Side-chain swaps in a nanobody designed against a plasmid replication-relaxation protein

The target was a protein involved in plasmid replication-relaxation from Micrococcales, possibly a single domain of it.

Target sequence: MMVQLTSRDEAMLEWLGVVRMADVDAIRWALAGLAGETSGSPVSRRKAQQWVARLAGVGLVDRARPNFQDGQVVWATHQAIGRGAPNLYRQTARHEVAVAAASARYLARGYEWFRDRRPGSTQEHQVDGVAIKGDRIELVEVELTPKTLHRYKAIHTNHATRMTTTGVTRVVYLCTPDAARVVAREADRFIFRTERPRLLTLPVLDVRGKWVGDDAPLWDDTAPSASEGGSSGMTVPTPLFEEAGR

Starting nanobody (numbered sequentially, not by an antibody scheme): DVQLVESGGGLVQAGGSLRLSCAASGFTFSAQRMYWGRQAPGKGREWVSGISQNGGDTAYASSVKGRFTISRDNAKNTLYLQMNNLKPEDTALYYCVKPLSLADVTSGGIEGYYYWGQGTQVTVSS

Co-folded model of the target and the binder:
Amino acid sequence: MMVQLTSRDEAMLEWLGVVRMADVDAIRWALAGLAGETSGSPVSRRKAQQWVARLAGVGLVDRARPNFQDGQVVWATHQAIGRGAPNLYRQTARHEVAVAAASARYLARGYEWFRDRRPGSTQEHQVDGVAIKGDRIELVEVELTPKTLHRYKAIHTNHATRMTTTGVTRVVYLCTPDAARVVAREADRFIFRTERPRLLTLPVLDVRGKWVGDDAPLWDDTAPSASEGGSSGMTVPTPLFEEAGR
Amino acid sequence: DVQLVESGGGLVQAGGSLRLSCAASGFTFSAQRMYWGRQAPGKGREWVSGISQNGGDTAYASSVKGRFTISRDNAKNTLYLQMNNLKPEDTALYYCVKPLSLADVTSGGIEGYYYWGQGTQVTVSS
């Protein structure tokens, strides 16, 4: 039983504090990304399970098998991060696990992952996560079921505002196929043509929030990058891992 | 409390070299990707370079690639930037930068997701 933590162990616990809970598949991706290896390949399931067992053995993570999920969901304990366990019986728990899966794949591609700011008014929208790599600031949304129509107008208006005023480079929706269709159709209606190409919808999730789709379009390099010099005309940070991760 | 204390700036002639240091405390340094950023007079902030937790992956702005080298010493909790072949356009306030952890961000810009130190001035004369 290990009594000392590696730097990766500490980064993993911090990440679990940010996303709240993750399935073992997400942990495979996060372990690869937080090792400083940004190849875009996860560690083996066995390595992830060994990590979970070791940290659980010292009381720093805990796990359960909730009804909505095949397999375990893992979280950092109060001993590890000073926060209570997530409520696995909330209707939002499946969505939170899906957000952690998205986050972990971004980490494996060299992105930093953050919670979005709390809304300052009822007209502001809080996205599911913010992914940053160099000069790319991506607002990430996980959408398992479509919202009502009037919700999309306000949400897409907020996305467009952030893309024009805050340096956000694109908005990424990771969706079920049905939600992806609705999100894209409503974006065509409410986002002007100058910003619309910077909103990407990918049908990569099933209705249970499991990753099942092709994420290759997510990693194509269509966003502006400071590593290309003055190509965008933007004054933003240069991508951190462009040479190492791609 | 997080502290990032930059040093090593100064006045140097074009073509010269400087080595910047950043002493880090208040967090687990080896668990964090670290960055150098800068702000030239009359311009916005830009990042200069970044380095992974173990130092195995590095990245550079195109304007400094081949001239600047980022490194870290996790035993000393110190981040470095070796700057060679300096140009007048490298004149800026240089910042040590780390990602925020476990905090809700209140700003919509990239700066709000990172903690920036106080900075060290680099001035490159022609």
């Amino acid at each position: 039983m290990m009594v000392q933590l590696t730097s990766r162990d500490e980064a993993m616990l911090e990440w679990l504090g940010v996303v709240r809970m993750a399935d073992v598949d997400a942990i495979r991706w996060a372990l690869a990304g937080l090792a400083g290896e940004t190849s875009g390949s996860p560690v083996s399931r066995r390595k992830a399970q060994q990590w979970v067992a070791r940290l659980a053995g010292v009381g720093l993570v805990d796990r359960a098998r909730p009804n909505f999920q095949d397999g375990q969901v893992v979280w950092a304990t109060h001993q590890a991060i000073g926060r209570g366990a997530p409520n696995l019986y909330r209707q939002t728990a499946r969505h939170e696990v899906a957000v952690a899966a998205a986050s972990a794949r971004y980490l494996a591609r060299g992105y930093e992952w953050f919670r979005d700011r709390r809304p300052g008014s009822t007209q502001e929208h809080q996205v599911d996560g913010v992914a940053i790599k160099g000069d790319r600031i991506e607002l990430v949304e996980v959408e398992l079921t479509p919202k009502t129509l009037h919700r999309y107008k306000a949400i897409h208006t907020n996305h467009a505002t952030r893309m024009t005023t805050t340096g956000v480079t694109r908005v990424v929706y990771l969706c079920t196929p049905d939600a992806a269709r609705v999100v894209a159709r409503e974006a065509d209606r409410f986002i002007f043509r100058t910003e619309r190409p910077r909103l990407l919808t990918l049908p990569v999730l099933d209705v249970r929030g499991k990753w099942v789709g092709d994420d290759a379009p997510l990693w194509d390099d269509t966003a502006p990058s400071a590593s290309e010099g003055g190509s965008s005309g933007m004054t933003v940070p240069t991508p951190l891992f462009e040479e190492a991760g791609r | 409390d997080v502290q990032l204390v930059e040093s090593g700036g100064g006045l140097v002639q074009a073509g010269g070299s400087l080595r910047l240091s950043c002493a880090a405390s208040g967090f687990t340094f080896s668990a964090q990707r670290m960055y150098w950023g800068r702000q030239a007079p009359g311009k916005g902030r830009e990042w200069v370079s970044g380095i992974s937790q173990n130092g195995g992956d590095t990245a550079y702005a195109s304007s400094v690639k081949g001239r600047f080298t980022i490194s870290r010493d996790n035993a000393k909790n110190t981040l470095y930037l070796q700057m060679n072949n300096l140009k007048p356009e490298d004149t800026a306030l240089y910042y040590c930068v780390k990602p925020l952890s476990l905090a809700d961000v209140t700003s919509g810009g990239i700066e709000g997701y990172y903690y920036w130190g106080q900075g060290t001035q680099v001035t490159v004369s022609s």

All structures and binding changes described here were computed, and none was measured at the bench.

Mutant 1. The starting nanobody, the first parent, received Arg33 to Val and Tyr35 to Phe in CDR1, Asp57 to Ser in CDR2 and Tyr114 to Asp in CDR3. Arg33 had hydrogen-bonded to the backbone of target Gly110, Tyr35 had hydrogen-bonded to target Glu112, Asp57 had touched target Phe241, and Tyr114 had rested on target Phe114 and Ile132. If these swaps were made, binding would be expected to suffer severely. No reliable pose emerged, and the parent was kept. Removing hydrogen-bond donors while placing a charge against nonpolar residues may have been responsible.

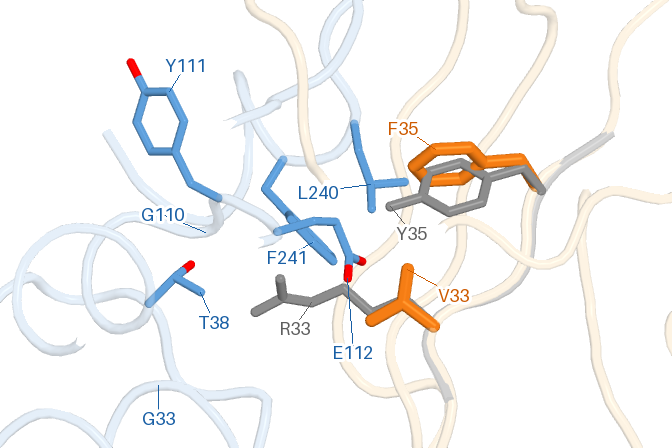
Arg33 to Val and Tyr35 to Phe, overlaid on the parent's pose near target Gly110, Glu112 and Phe241, with old side chains gray, new ones orange and target residues blue. These views use one predicted model apiece and draw its polar contacts as dashes; the description keeps to bonds found in a majority of the models.

Mutant 2. Asp104 to Ser altered a CDR3 residue that had formed a salt bridge with target Arg118. The variant showed reduced predicted binding and was dropped. It could not be placed with confidence, but neutral serine cannot form an ion pair, which plausibly explained the loss.

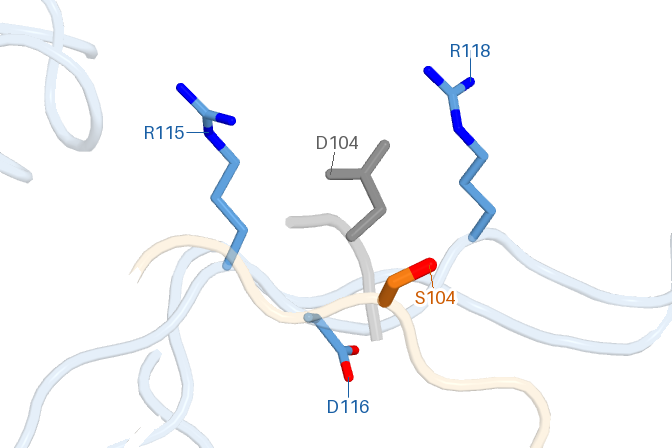
Asp104 to Ser beside target Arg115, Asp116 and Arg118.

Mutant 3. Leu100 to Tyr enlarged a CDR3 residue that had only grazed target Phe114. The variant was predicted to engage the target far less strongly than the parent did, and was discarded. Its pose was uncertain. So marginal a contact did not explain the result, although a bulky ring might have disturbed the loop's shape.

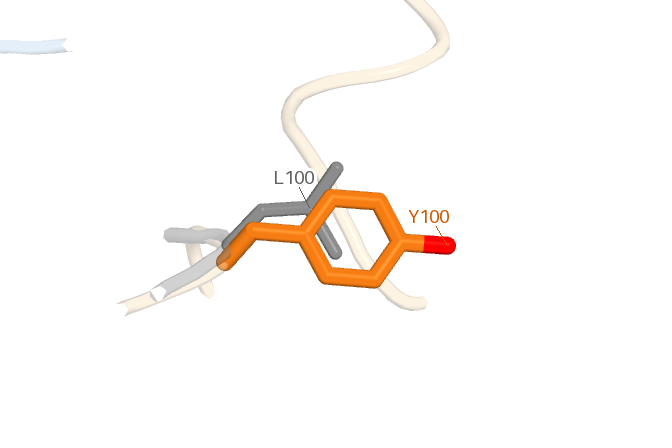
Leu100 to Tyr, with no target residue near enough to be drawn.

Mutant 4. Gln32 to Lys changed a CDR1 residue that had hydrogen-bonded to Glu14 on a target helix. Modelling suggested that the swap may render the binder more potent at binding, and this mutant became the parent. Lys32 formed a salt bridge with Glu14, and this charge pairing was the likely source of the gain. The binder also shifted, bringing Ala31, Ser52 and Asp57 to target Ser7, Gly36 and Thr38, respectively, while losing contact with target Leu240 and the bond from Arg33 to target Gly110.

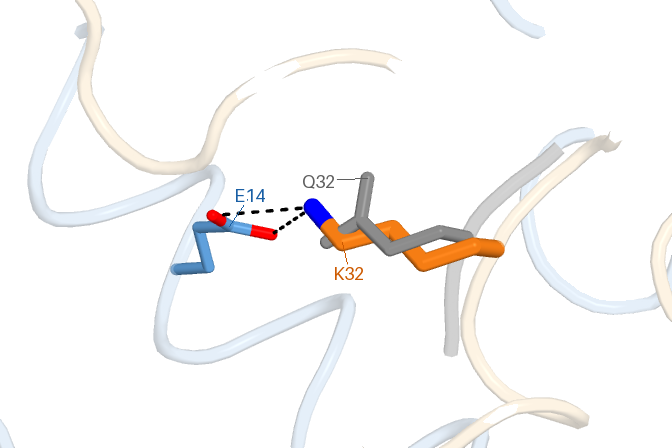
Gln32 to Lys next to target Glu14.

Mutant 5. Thr28 to Tyr (CDR1) and Asn54 to Asp (CDR2) were combined with Glu111 to Asp and Tyr113 to Leu (CDR3). Thr28 had hydrogen-bonded to target Glu10 and Asn54 to the backbone of target Ala35. Glu111 had lacked a stable partner, whereas Tyr113 had lain against target Phe114, Val130 and Ile132. With these swaps, predicted binding would probably be badly compromised, so the parent stood. No dependable pose was found. Leucine may have covered the nonpolar patch poorly, though the other swaps could also have contributed.

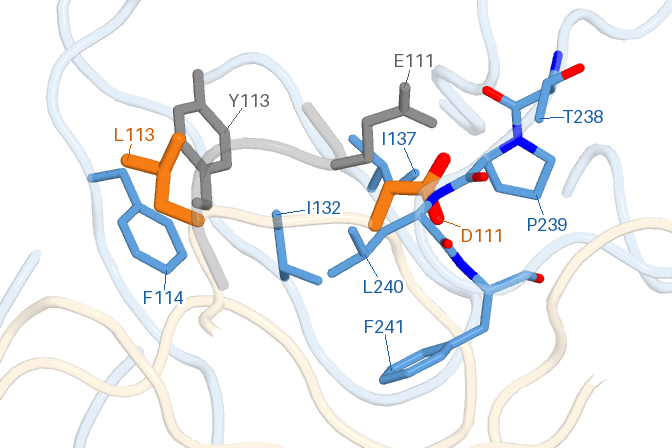
Tyr113 to Leu and Glu111 to Asp, overlaid on the parent's pose near target Phe114, Ile132 and Ile137.

Mutant 6. Ala31 to Ile was paired with Tyr114 to Met. Ala31 had sat against target Ser7, and Tyr114 against target Phe114 and Ile132. The variant showed greatly reduced computed binding and was set aside. Its position on the target was unresolved. Either crowding of the helix by isoleucine or loss of the flat aromatic ring could have been the cause.

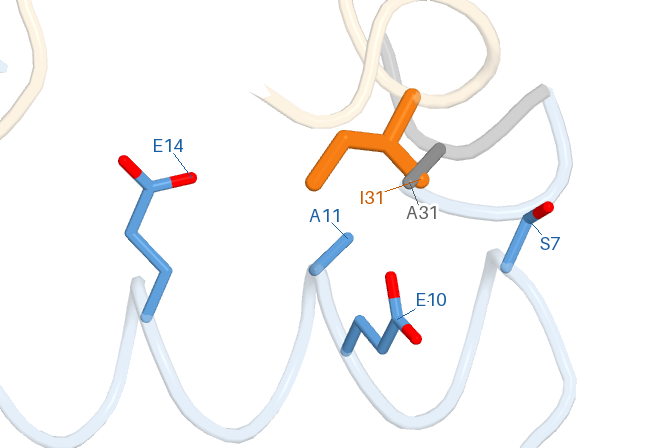
Ala31 to Ile facing target Ser7, Glu10, Ala11 and Glu14.

Mutant 7. Leu102 to Ser shortened a CDR3 residue that had contacted target Gly17 and Val18 and bonded through its backbone to target Glu14. The variant was predicted to engage the target about as strongly as the parent, which was retained. In a shifted pose, Ser102 still touched Val18 and hydrogen-bonded to the backbone of target Arg115. The new polar contact may have offset the lost nonpolar surface.

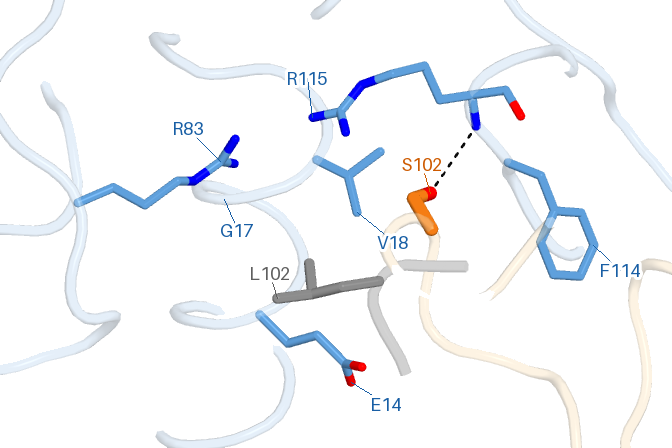
Leu102 to Ser among target Glu14, Gly17, Val18 and Arg115.

Mutant 8. Arg33 to Lys accompanied Tyr113 to Ile. Arg33 had hydrogen-bonded to the backbone of target Gly33 and Leu107, and Tyr113 had covered target Phe114, Val130 and Ile132. The pair may render the binder far less potent, according to the prediction, and was not carried forward. No credible pose resulted. The swaps preserved charge and nonpolar character, respectively, so arginine's branched donor group or tyrosine's ring may have mattered more.

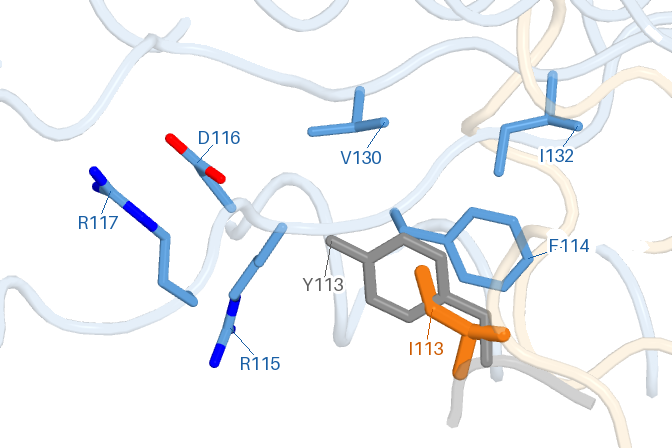
Tyr113 to Ile, overlaid on the parent's pose near target Phe114, Val130 and Ile132.

Mutant 9. Tyr35 to Leu replaced the CDR1 ring that had touched and hydrogen-bonded to target Glu112. If this swap were made, binding would be expected to stay essentially untouched, and the parent was kept. Leu35 found no lasting partner, and the binder moved, losing the bonds from Asp57 to target Thr38 and from Leu102 to target Glu14. The tyrosine's bond thus seemed dispensable, although the contacts did not reveal what compensated.

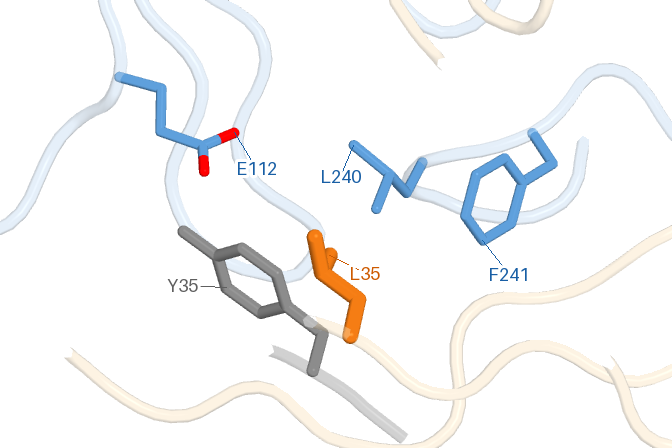
Tyr35 to Leu near target Glu112, Leu240 and Phe241.

Mutant 10. Gln53 to Tyr (CDR2) was made with Ser101 to Arg (CDR3). Gln53 had touched target Leu34, and Ser101 had hydrogen-bonded to target Glu14. The variant showed sharply reduced predicted binding and was abandoned. Tyr53 reached target Ser7 and bonded to the backbone of target Leu34 and Ala35, while Arg101 touched Glu14 without a salt bridge. Thr28 lost its bond to target Glu10, and Ala31 and Ser52 left target Ser7 and Gly36. The larger side chains may have pushed the binder out of register.

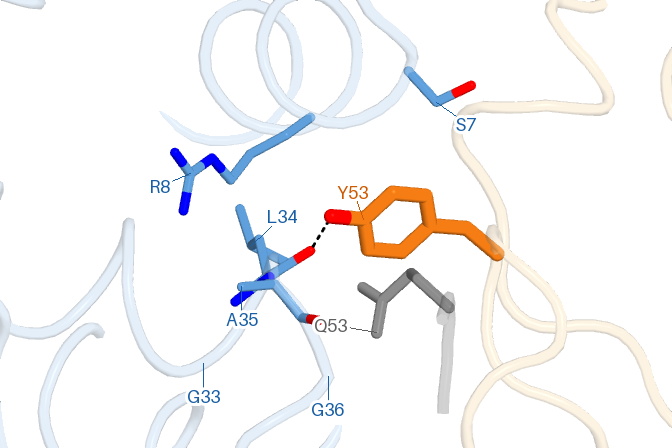
Gln53 to Tyr beside target Ser7, Leu34 and Ala35.

Mutant 11. The swaps were Ala31 to Thr in CDR1 and Val105 to Glu, Tyr113 to Val and Tyr114 to Phe in CDR3. Ala31 had touched target Ser7, Val105 had made no consistent contact, and the tyrosines had shared target Phe114 and Ile132. In the model, the variant engaged the target much less strongly than the parent, which remained in place. No trustworthy pose was obtained. Loss of the ring at binder position 113 was again a plausible but unisolated cause.

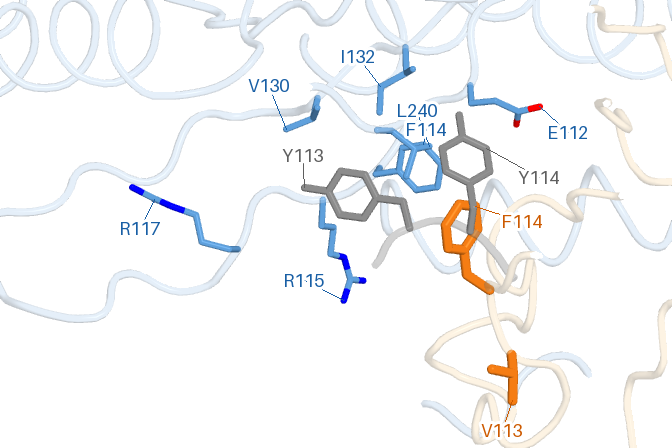
Tyr113 to Val and Tyr114 to Phe, overlaid on the parent's pose near target Phe114, Val130 and Ile132.

Mutant 12. Ser30 to Gly (CDR1) was joined by Ser52 to Thr (CDR2). Ser30 had hydrogen-bonded to target Ser7, and Ser52 to the backbone of target Gly36. The prediction indicated that these swaps may render the binder more potent, and both passed into the new parent. Gly30 merely brushed Ser7, and Thr52 touched Gly36 without bonding. As the pose moved, Arg33 and Tyr113 gained bonds to the backbone of target Gly110 and Arg115, respectively, while Asp57 and Leu102 lost theirs to target Thr38 and Glu14. Reseating may have helped, but the contacts offered no clear explanation.

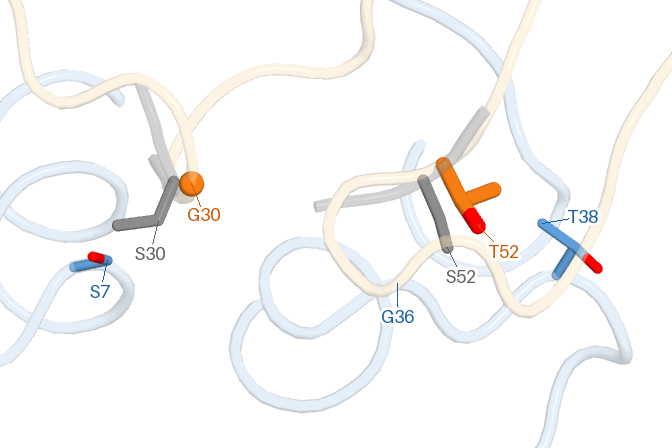
Ser52 to Thr and Ser30 to Gly near target Ser7, Gly36 and Thr38.

Mutant 13. Thr28 to Tyr, Arg33 to Asn, Thr52 to Gly and Tyr114 to Thr were introduced together. Thr28 had bonded to target Glu10, and Arg33 to the backbone of target Gly33, Leu107, Gly110 and Tyr111. Thr52 had touched target Gly36, and Tyr114 had met target Phe114 and Phe241. Were these swaps made, binding would be predicted to fall steeply, so none was kept. The complex could not be modelled reliably. Asparagine was perhaps too short to replace arginine, though no single swap could be blamed.

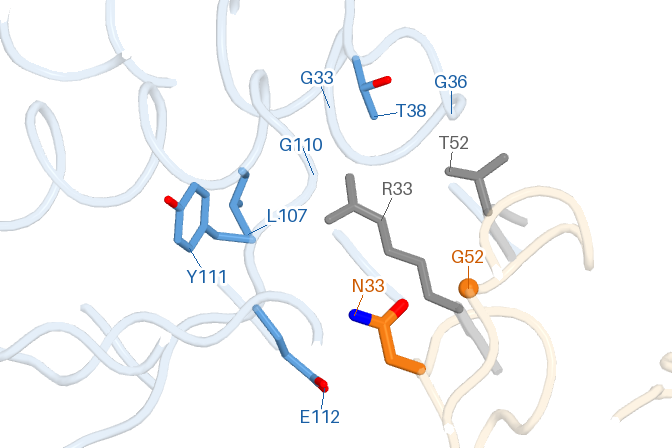
Arg33 to Asn and Thr52 to Gly near target Gly33, Gly36, Leu107 and Gly110.

Mutant 14. Pro99 to Ala changed a CDR3 residue that had nestled against target Glu112 and Phe114. The variant showed much weaker predicted binding and was not adopted. The pose shifted, and Ala99 retained only Phe114. Proline's ring probably both filled this space and restrained the start of the loop.

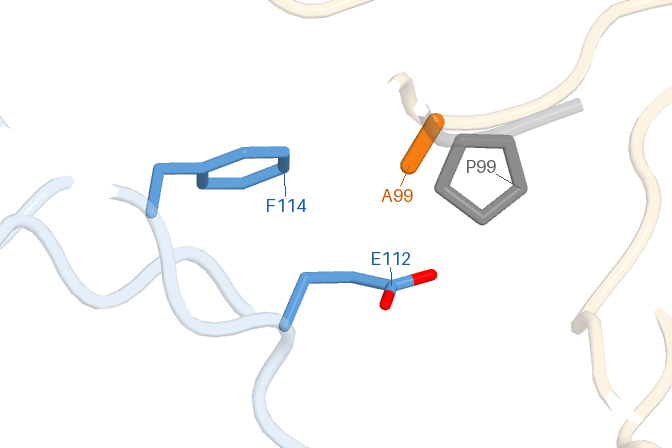
Pro99 to Ala against target Glu112 and Phe114.

Mutant 15. Thr52 to Ser was combined with Ser101 to Pro, Leu102 to Ser and Ser107 to Gly in CDR3. Thr52 had touched target Gly36, Ser101 had hydrogen-bonded to target Glu14, Leu102 had contacted target Gly17 and Val18, and Ser107 had skimmed target Arg117. The variant was predicted to engage the target more strongly than the parent did, and all four swaps were kept. Ser52 and Ser102 bonded to the backbone of target Gly36 and Arg115, respectively, while Pro101 and Gly107 made little contact. In the altered pose, framework Trp47 bonded to the backbone of target Gly134 and Val105 met target Phe114, although Arg33 and Tyr113 lost backbone bonds. Since Leu102 to Ser alone had been neutral, the gain may have come from the other swaps or from a jointly reshaped CDR3.

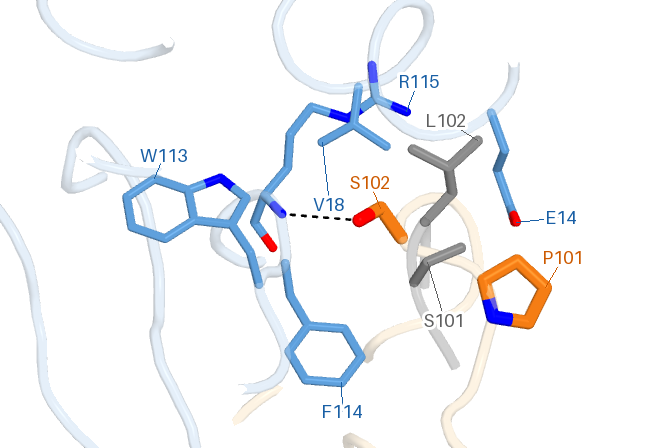
Leu102 to Ser and Ser101 to Pro near target Glu14, Val18 and Arg115, with the parent overlaid on the new pose.

Mutant 15 was the best design overall, with a confidently modelled interface and far stronger predicted binding than the starting nanobody. It carried Ser30 to Gly, Gln32 to Lys, Ser101 to Pro, Leu102 to Ser and Ser107 to Gly.

Final sequence: DVQLVESGGGLVQAGGSLRLSCAASGFTFGAKRMYWGRQAPGKGREWVSGISQNGGDTAYASSVKGRFTISRDNAKNTLYLQMNNLKPEDTALYYCVKPLPSADVTGGGIEGYYYWGQGTQVTVSS

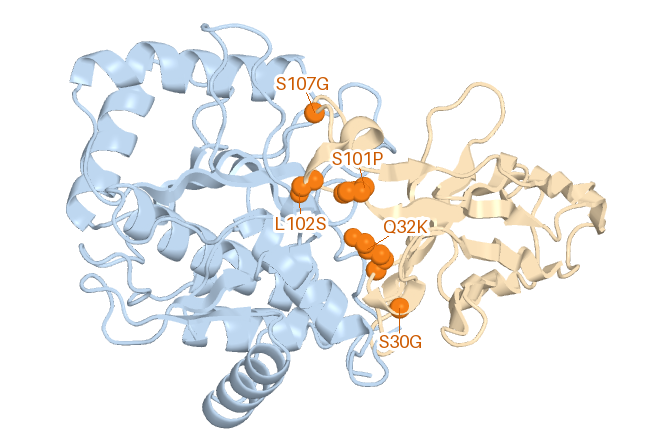
The whole final complex, with the target pale blue, the binder pale orange and side chains differing from the start as orange spheres.

The predictions favored a positive side chain at binder position 32 opposite target Glu14, the only swap that helped on its own. Thr28 and Ala31 fitted the same target helix, and larger residues there appeared only in poorer mutants. On the target's strands, the predictions favored Pro99 against Glu112 and Phe114, and aromatic Tyr113 and Tyr114 around the nonpolar patch of Phe114, Val130 and Ile132. Every mutant lacking either tyrosine, or Arg33 beside target Gly110 and Glu112, fared far worse, though always alongside other swaps. Small polar residues at binder positions 52, 54 and 102 suited the target backbone at Gly36, Ala35 and Arg115, while binder positions 35 and 102 tolerated change.

The predictions argued against alanine at binder position 99, tyrosine at 100 and combined bulk at 53 and 101. They also disfavored serine in place of Asp104, although that residue's salt bridge was not evident in the final pose.